Antibody Fv design against an HTH marR-type domain-containing protein

Target, an HTH marR-type domain-containing protein (residues unprefixed): MENFCRMKELYRIVQQLELAVQQAHGLSVSECLTLCNIKNGTHSASELAENLSQSKSRISKILSGLEKKGLIQRKFDEKDKRKTIFAFTLLGKAKAAEVEQSTVDFPDVQINCKS

Starting Fv (heavy chain H:, light chain L:, each numbered sequentially): VH: EVKLQESGPSLVKPSQTLSLTCSVTGDSIANSHGSWIRQFPGNRLEYMGFVDENDEAYYNPSLKSRISITRDTSKNQYYLDLNSVTTEDTAVYYCANNGLQYWGQGTTVTVSS VL: DIELTQSPATLSVTPGNSVSISCRASQSPDNGFRDRTLFWYQQKSHESPRLLIKYLSKLHSGIPSRFSGSGSGTDFTLSINSVETEDLAVYFCQQEIDNNVTFGGGTKLEIK

Computed backbone of the complex, before any changes:
């Protein structure tokens, strides 16, 4: 029961963070982390999946959403034109900077499981 | 406070190259991007393009054969070169940083013989 | 390419009254997302443009709450509730699609 209590508290903290990030930026946590990874030089879906510990299908959905929001665009890699990479639009670059400089407070993580 | 200041010639002859400098103070341009915008007589605004933190430039297609936007991070400056100008390039030229959030005061350039 | 058409070209108002400025895009951008690509700017005489509204409806820092933005599809509106004499300016809408930035033709607000 203690392990499930700890899991429940962690889940609650993550849900609070999702709400705060959505209110501040209009994006999910996963979308913000993806933008930060692209800003730091990770440009392919497979590299993003590895860095974020997400499935390729999950990353593909996140990237499609960011593309629909006009924050990123597809390009072919100059060194391997069969490989698709993602780059910021002008809007996406501005939004990524706002996310990086965000003042969204991370809640103190204390797991208190008293039955 | 971020401040932008345009500088360069106020009079340029047709067929010459217009060269402008945007000096930025109050923040480094190393991790941002710089835009150039011009305003024609009669208030119409035209976005010209930007240069990003990787020195890659993106231009308005109507200008792509004539325009170059560059930067020098050691001087904290953006540059605009517009080739083969005509009287139709007479405008107030602005630089902007951090998207279109911070604008310079603008510099008036007249193209006339 | 997206063209932005603003109306009216000129608007005259008595201080204390409210006004709306229209901006119509020639094509519908992607819809349904909180981070829209539409921005509004104010330009007073002999000044550079000043950002008012970002992402369709989000007030930029330091902008009075009497300004608001709204819209959907191809039709967008800047509203000024209880106009003040300092609001004398030209107002522009602006949109970005795929690194293509377009400005509206401007609306001049005159104060009676």
């Amino acid at each position: 029961m203690e392990n499930f209590c700890r899991m429940k508290e962690l889940y609650r903290i993550v849900q609070q963070l999702e709400l705060a990030v959505q209110q501040a930026h209009g994006l999910s946590v996963s979308e913000c982390l993806t933008l930060c990874n692209i800003k730091n030089g990770t440009h392919s879906a497979s590299e993003l999946a590895e860095n974020l510990s997400q499935s390729k299908s999950r990353i593909s959905k996140i990237l499609s959403g960011l593309e629909k929001k006009g924050l990123i665009q597809r390009k072919f890699d100059e060194k391997d034109k069969r490989k698709t990479i993602f780059a910021f639009t002008l809007l996406g670059k501005a939004k990524a900077a706002e996310v990086e400089q965000s003042t969204v407070d991370f809640p103190d993580v204390q797991i208190n499981c008293k039955s | 406070e971020v401040k932008l200041q345009e500088s360069g010639p106020s009079l340029v002859k047709p067929s010459q190259t217009l060269s402008l400098t945007c000096s930025v103070t109050g923040d480094s341009i190393a991790n941002s991007h710089g835009s150039w915008i011009r305003q024609f007589p009669g208030n119409r605004l035209e976005y010209m393009g930007f240069v990003d933190e990787n020195d890659e430039a993106y231009y308005n297609p109507s200008l792509k054969s004539r325009i170059s936007i560059t930067r020098d991070t050691s001087k904290n400056q953006y540059y605009l070169d517009l080739n083969s100008v005509t009287t139709e390039d007479t405008a107030v030229y602005y630089c902007a940083n951090n998207g279109l959030q911070y604008w310079g005061q603008g510099t008036t350039v007249t193209v006339s013989s | 390419d997206i063209e932005l058409t603003q109306s009216p070209a000129t608007l005259s108002v008595t201080p204390g009254n409210s006004v709306s400025i229209s901006c119509r895009a020639s094509q519908s951008p992607d819809n349904g997302f909180r981070d829209r690509t539409l921005f509004w700017y104010q330009q007073k005489s002999h000044e550079s443009p000043r950002l008012l509204i970002k992402y369709l409806s989000k007030l930029h820092s330091g902008i009075p709450s009497r300004f608001s933005g709204s819209g959907s599809g191809t039709d967008f509106t800047l509203s000024i509730n209880s106009v003040e004499t300092e609001d004398l300016a030209v107002y522009f809408c602006q949109q970005e699609i795929d690194n293509n930035v377009t400005f509206g033709g401007g609306t001049k607000l005159e104060i009676k």

All structures and binding outcomes here were computed from predicted complexes, and none was measured.

1. The first design carried L:D35Q + L:T37S in CDR-L1, where L:D35 had grazed target G26 and K69, and L:T37 had just reached L91. Once these were made, the predicted interaction was strengthened, and this design became the template. L:S37 packed against L91, while L:Q35 held no lasting contact. The pose shifted, adding hydrogen bonds from the H:N31 backbone to K93 and from H:Y58 to Q73, and L:N31 replaced L:F33 against K68. The smaller serine may have let the Fv settle differently, but neither mutation was tested alone.

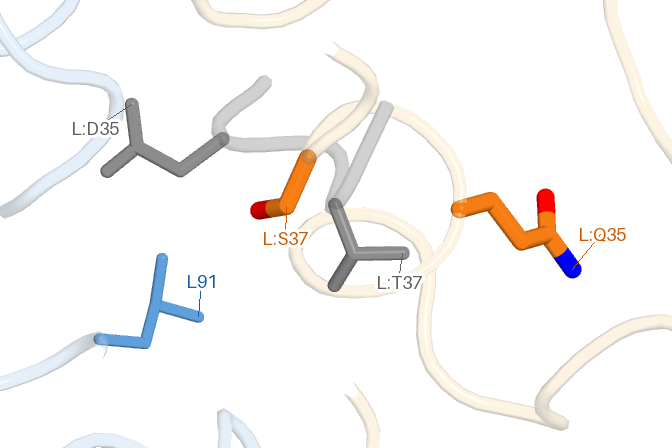
L:D35Q + L:T37S near target L91, with the old binder laid onto the new pose, old side chains gray, new ones orange and the target blue. Throughout, dashed lines are the polar contacts of just the one model drawn; some don't hold up in repeat predictions, and the text doesn't count them.

2. L:E96M changed a CDR-L3 glutamate that lay against target L90 and L91 and hydrogen-bonded to the L91 backbone. The predicted binding call was no change, and the template was kept. Methionine retained the packing without the bond, while the L:D98 backbone bonded to L91 and some CDR-L1 contacts disappeared. Covering the leucines seemed to matter more here than charge.

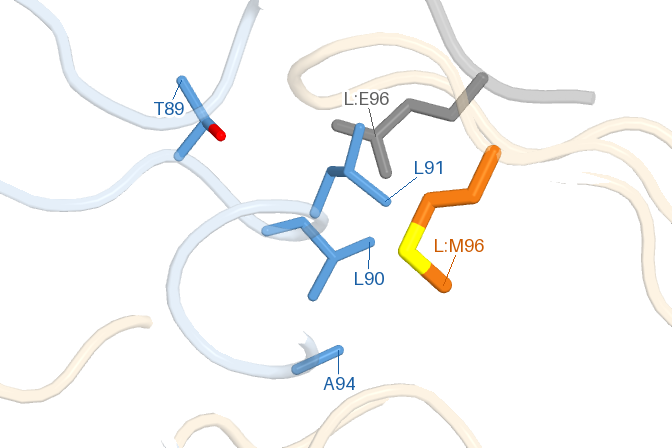
L:E96M with target T89, L90, L91 and A94.

3. H:Q101K + L:F33S altered a CDR-H3 glutamine at the fringe of target A94 and E98, and a CDR-L1 ring nestled among L27, K69, L71 and K95. Relative to the template, the pair made the predicted interaction weaker. L:S33 only brushed K69, H:K101 scarcely reached target Q101, and L:R34 lost its hold on K68 and K69. Removing the ring from its largely nonpolar seat was the likelier cause.

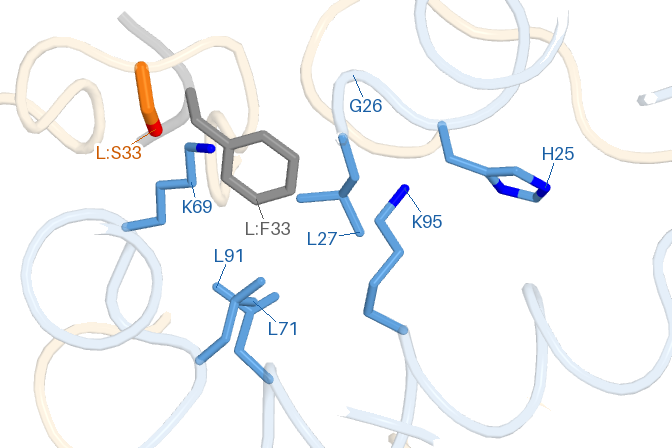
L:F33S with target L27, K69, L71 and K95.

4. H:S35N + L:K58G replaced a CDR-H1 serine that grazed target L90 and a CDR-L2 lysine that hydrogen-bonded to the A24 backbone. With both in place, the modelled interaction was undermined. Asparagine stayed marginal, and glycine made no stable contact. The pose moved, gaining a salt bridge from H:D52 to K93 but losing the H:N31 and H:Y58 hydrogen bonds. The lysine may have helped tether the Fv in position.

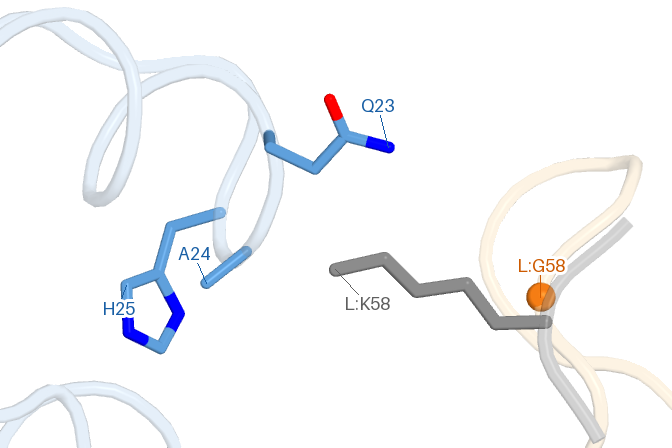
L:K58G with target Q23, A24 and H25.

5. H:F50I + L:Y55R exchanged two aromatics: H:F50 in CDR-H2 rested on target L90, and L:Y55 in CDR-L2 lay against K95 and E98, hydrogen-bonding to the latter. The computed binding call was a large loss. No reliable pose emerged, so new contacts could not be read. Either ring may have supplied a broad packing face that its replacement lacked.

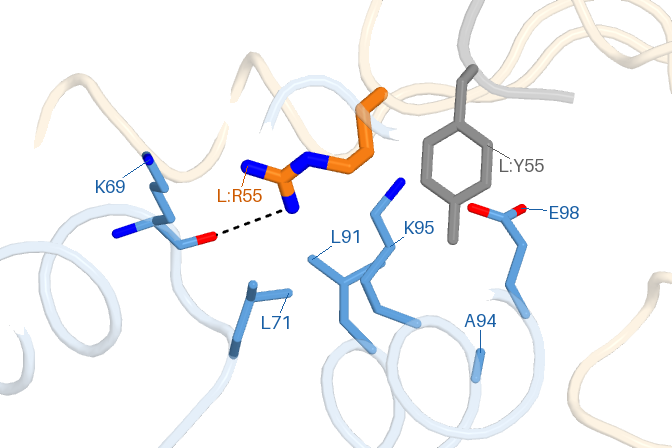
L:Y55R with target L91, A94, K95 and E98.

6. H:Y58V + L:D30P changed a CDR-H2 tyrosine hydrogen-bonded to target Q73 and a CDR-L1 aspartate with no regular partner. Compared with the template, predicted binding was weaker. Neither new residue engaged the target, and L:N31 traded its packing against K68 and K69 for a bond to the K68 backbone. Valine's inability to bond with Q73 could explain the result, as could proline's constraint on the loop.

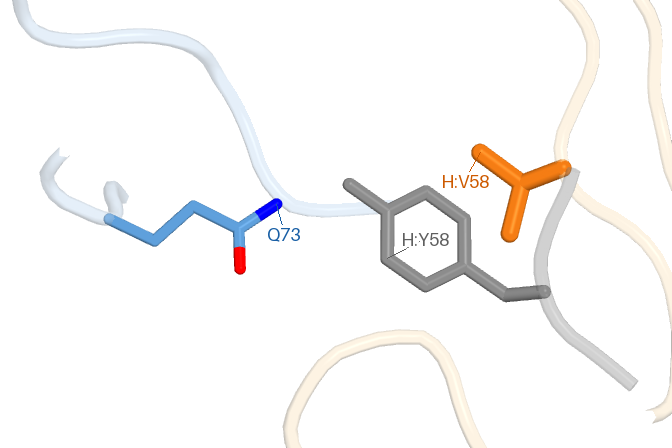
H:Y58V with target Q73.

7. H:H33S + L:I97L replaced a CDR-H1 histidine that sat against target L90 and K93, and a CDR-L3 isoleucine without steady contact. Once these were made, the predicted interaction was severely undermined, and the Fv could not be placed with confidence. Loss of the histidine ring was the more plausible cause, since serine is too short to cover the same surface.

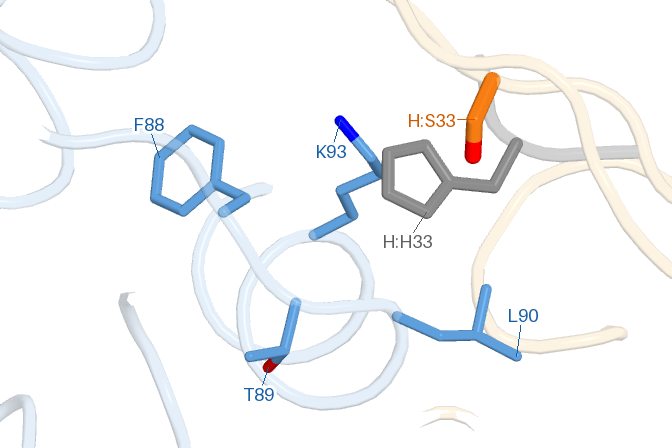
H:H33S with target F88, T89, L90 and K93.

8. H:G99R + L:R34D altered a CDR-H3 glycine that skimmed target L90 and A94, and a CDR-L1 arginine that bonded to the K68 backbone and leaned on K69. The predicted binding call was a heavy loss, with no dependable pose. Arginine may have been too bulky for the glycine's space, and aspartate could not donate the old hydrogen bond.

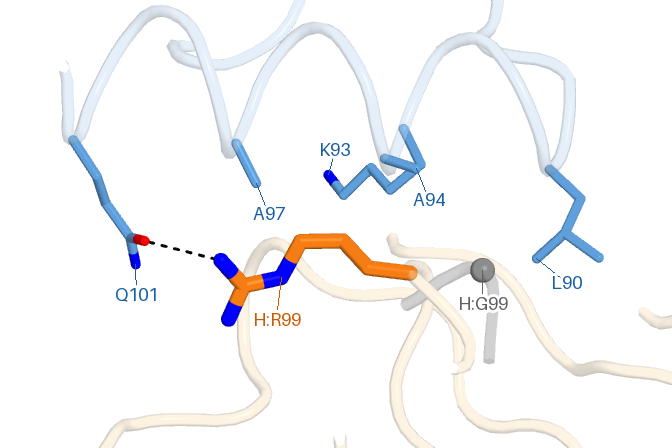
H:G99R with target L90, K93, A94 and A97.

9. H:S32Q + L:K54N changed two residues in light contact, the CDR-H1 serine with target K93 and the framework lysine with E98. Relative to the template, they made the predicted interaction far weaker, and no convincing complex formed. Such faint contacts did not explain so large an effect, although removing a positive charge near E98 may have contributed.

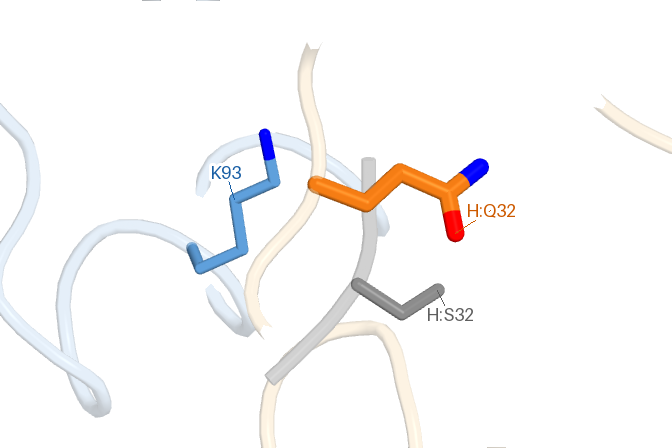
H:S32Q with target K93.

10. L:R34S, on its own, replaced the arginine that bonded to the target K68 backbone and lay along K69. With this mutation, the modelled interaction was undermined. Serine held no contact, and new backbone bonds from L:Y55 to K95 and L:E96 to L90 did not make up for it. The arginine's long reach to this helix end appeared useful in the template's loop.

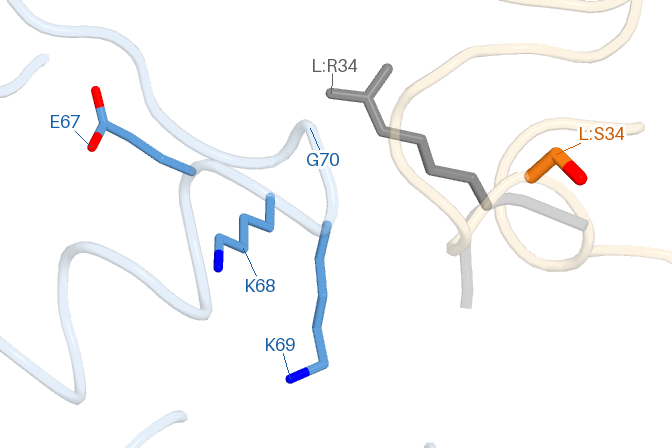
L:R34S with target E67, K68, K69 and G70.

11. H:N54F changed a CDR-H2 asparagine that only grazed target K75. The predicted binding call was a gain, and this design became the template. The phenylalanine packed against H43, K75, I85 and A87, while H:H33 added contact with F88 and L:K58 formed a salt bridge with E98. The ring probably covered nonpolar surface on the target's strands that the small, polar asparagine had left exposed.

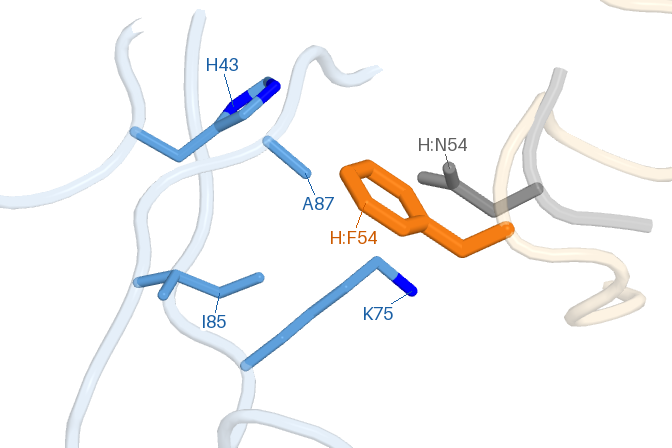
H:N54F with target H43, K75, I85 and A87.

12. H:S35T + L:F39Y altered the serine bordering target L90 and a CDR-L1 phenylalanine resting on L91. Against the template, the pair made the computed interaction weaker. Threonine remained marginal, and tyrosine only brushed L91 and A94. H:H33 and H:Y47 came off L90, and H:E53 lost its salt bridge to K93. The area around the leucines seemed to have little room for added bulk or polarity.

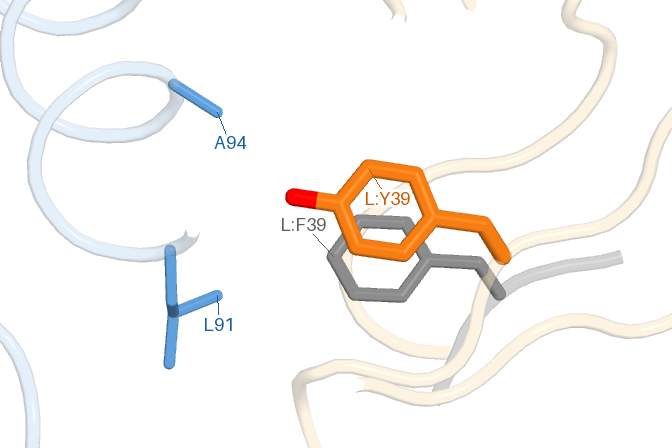
L:F39Y with target L91 and A94.

13. H:E56D + L:N100L changed a CDR-H2 glutamate salt-bridged to target K75 and a CDR-L3 asparagine with no lasting contact. Once both were made, the predicted interaction was strengthened, and both entered the template. Aspartate kept the bridge, leucine stayed out of contact, and L:R34 gained a bond to the E67 backbone. A shorter acid may have held K75 with less flexibility, or leucine may have steadied its loop; the contacts did not settle which.

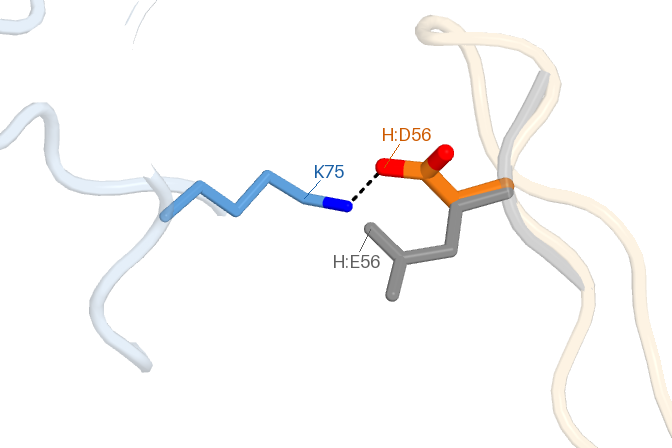
H:E56D with target K75.

14. L:V101A trimmed a CDR-L3 valine at the edge of target L90. The computed binding call was no change, and the template stood. Alanine was similarly peripheral, while H:H33 lost packing against L90 and L:K54 gained it against E98. The valine's extra carbons apparently contributed little.

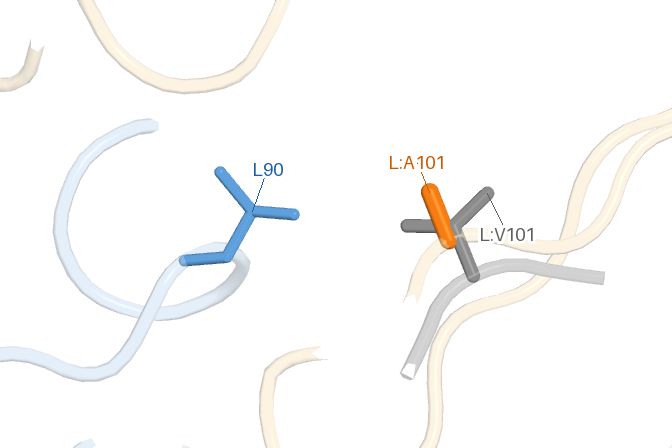
L:V101A with target L90.

15. L:E96M + L:V101A combined mutations at the glutamate on target L90 and L91 and the valine beside L90. Relative to the template, the predicted interaction was neither stronger nor weaker, and the pair was not retained. Methionine again covered both leucines without the backbone bond, and hydrogen bonds appeared elsewhere, including from L:Y55 to the A94 backbone. These may have offset the lost contacts.

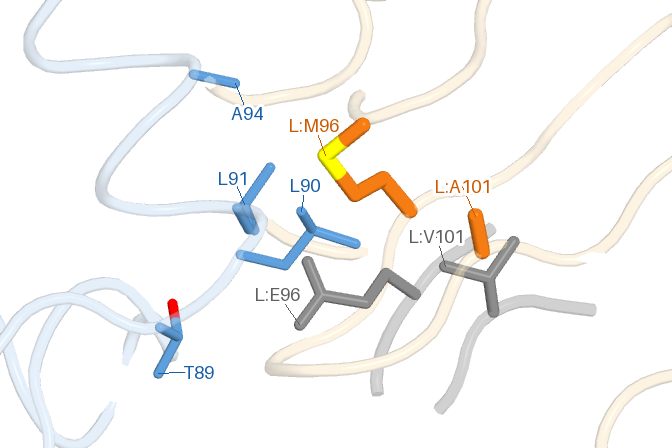
L:E96M + L:V101A with target T89, L90, L91 and A94.

16. H:S32D put an acid in place of the serine that lightly touched target K93. Once it was made, the predicted interaction was undermined. Aspartate stayed at the margin of K93 and formed no salt bridge, so the contacts offered no explanation. A nearby opposite charge was evidently not enough.

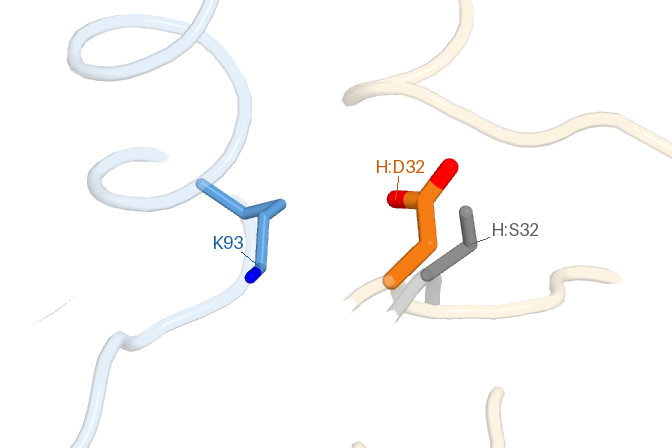
H:S32D with target K93.

17. L:R34G + L:R36P removed two CDR-L1 arginines: the first bonded to the target E67 and K68 backbones and lay on K69, while the second had no steady partner. The predicted binding call was no change, leaving the template as it was. Neither new residue held the target, but L:Q35 now packed against H25 and bonded to K95 and the A24 backbone. A rearranged loop may have compensated for the missing L:R34, as had not happened in design 10.

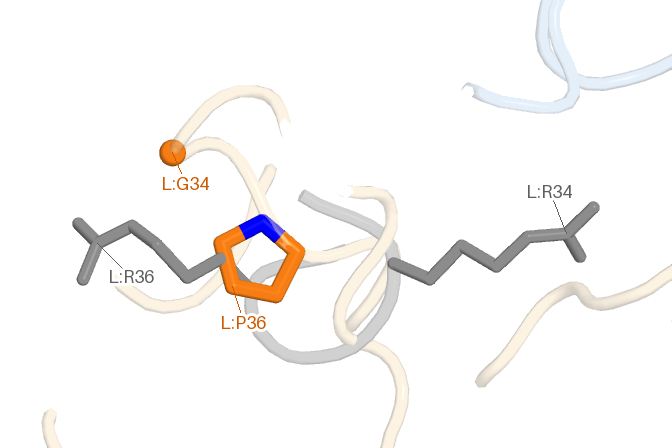
L:R34G + L:R36P with the old binder laid onto the new pose and no target residue near enough to draw.

18. H:F54L + L:K54N replaced the ring on target H43, K75, I85 and A87, and the framework lysine, by then salt-bridged to E98. Relative to the template, the pair made the predicted interaction far weaker, with no trustworthy pose. L:K54N had also featured in the large loss of design 9, which cast suspicion on it, but it was never isolated and the smaller leucine may have shared the blame.

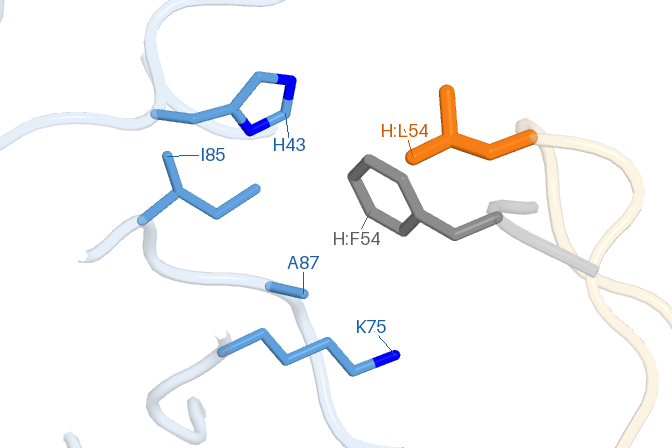
H:F54L with target H43, K75, I85 and A87.

The best overall was design 13, carrying L:D35Q + L:T37S + H:N54F + H:E56D + L:N100L. It was predicted to bind far better than the starting Fv, with moderate confidence in the modelled interface.

Final sequence: VH: EVKLQESGPSLVKPSQTLSLTCSVTGDSIANSHGSWIRQFPGNRLEYMGFVDEFDDAYYNPSLKSRISITRDTSKNQYYLDLNSVTTEDTAVYYCANNGLQYWGQGTTVTVSS VL: DIELTQSPATLSVTPGNSVSISCRASQSPDNGFRQRSLFWYQQKSHESPRLLIKYLSKLHSGIPSRFSGSGSGTDFTLSINSVETEDLAVYFCQQEIDNLVTFGGGTKLEIK

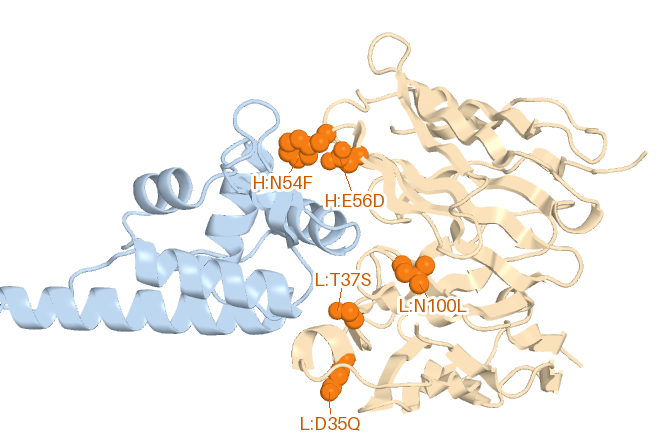
The whole final complex, with the target pale blue, the binder pale orange and side chains that differ from the start as orange spheres.

The predictions favored a binder that enclosed target L90 and L91 with closely fitted side chains. H:H33, H:Y47 and H:F50 presented rings to L90, while L:F39, L:Y55 and the small L:S37 met L91. L:E96 spanned both leucines, a role methionine also filled. Two further rings extended the interface: L:F33 against L27, K69, L71 and K95, and H:F54 against H43, K75, I85 and A87. Only the latter was shown to give a predicted gain by a single mutation.

Around this core, the favored design placed acids by target lysines (H:D52 and H:D56 at K75, H:E53 at K93) and lysines by target E98 (L:K54 and L:K58). H:Y58 and L:N99 hydrogen-bonded to Q73, and L:R34 reached the backbone of E67 and K68.

The predictions argued against an acid at H:S32, and against shortening L:R34 without compensating contacts. On the less certain evidence of paired mutations, they also disfavored replacing the interface rings, enlarging H:S35 or H:G99 beside L90, adding a hydroxyl to L:F39, and removing either lysine near E98.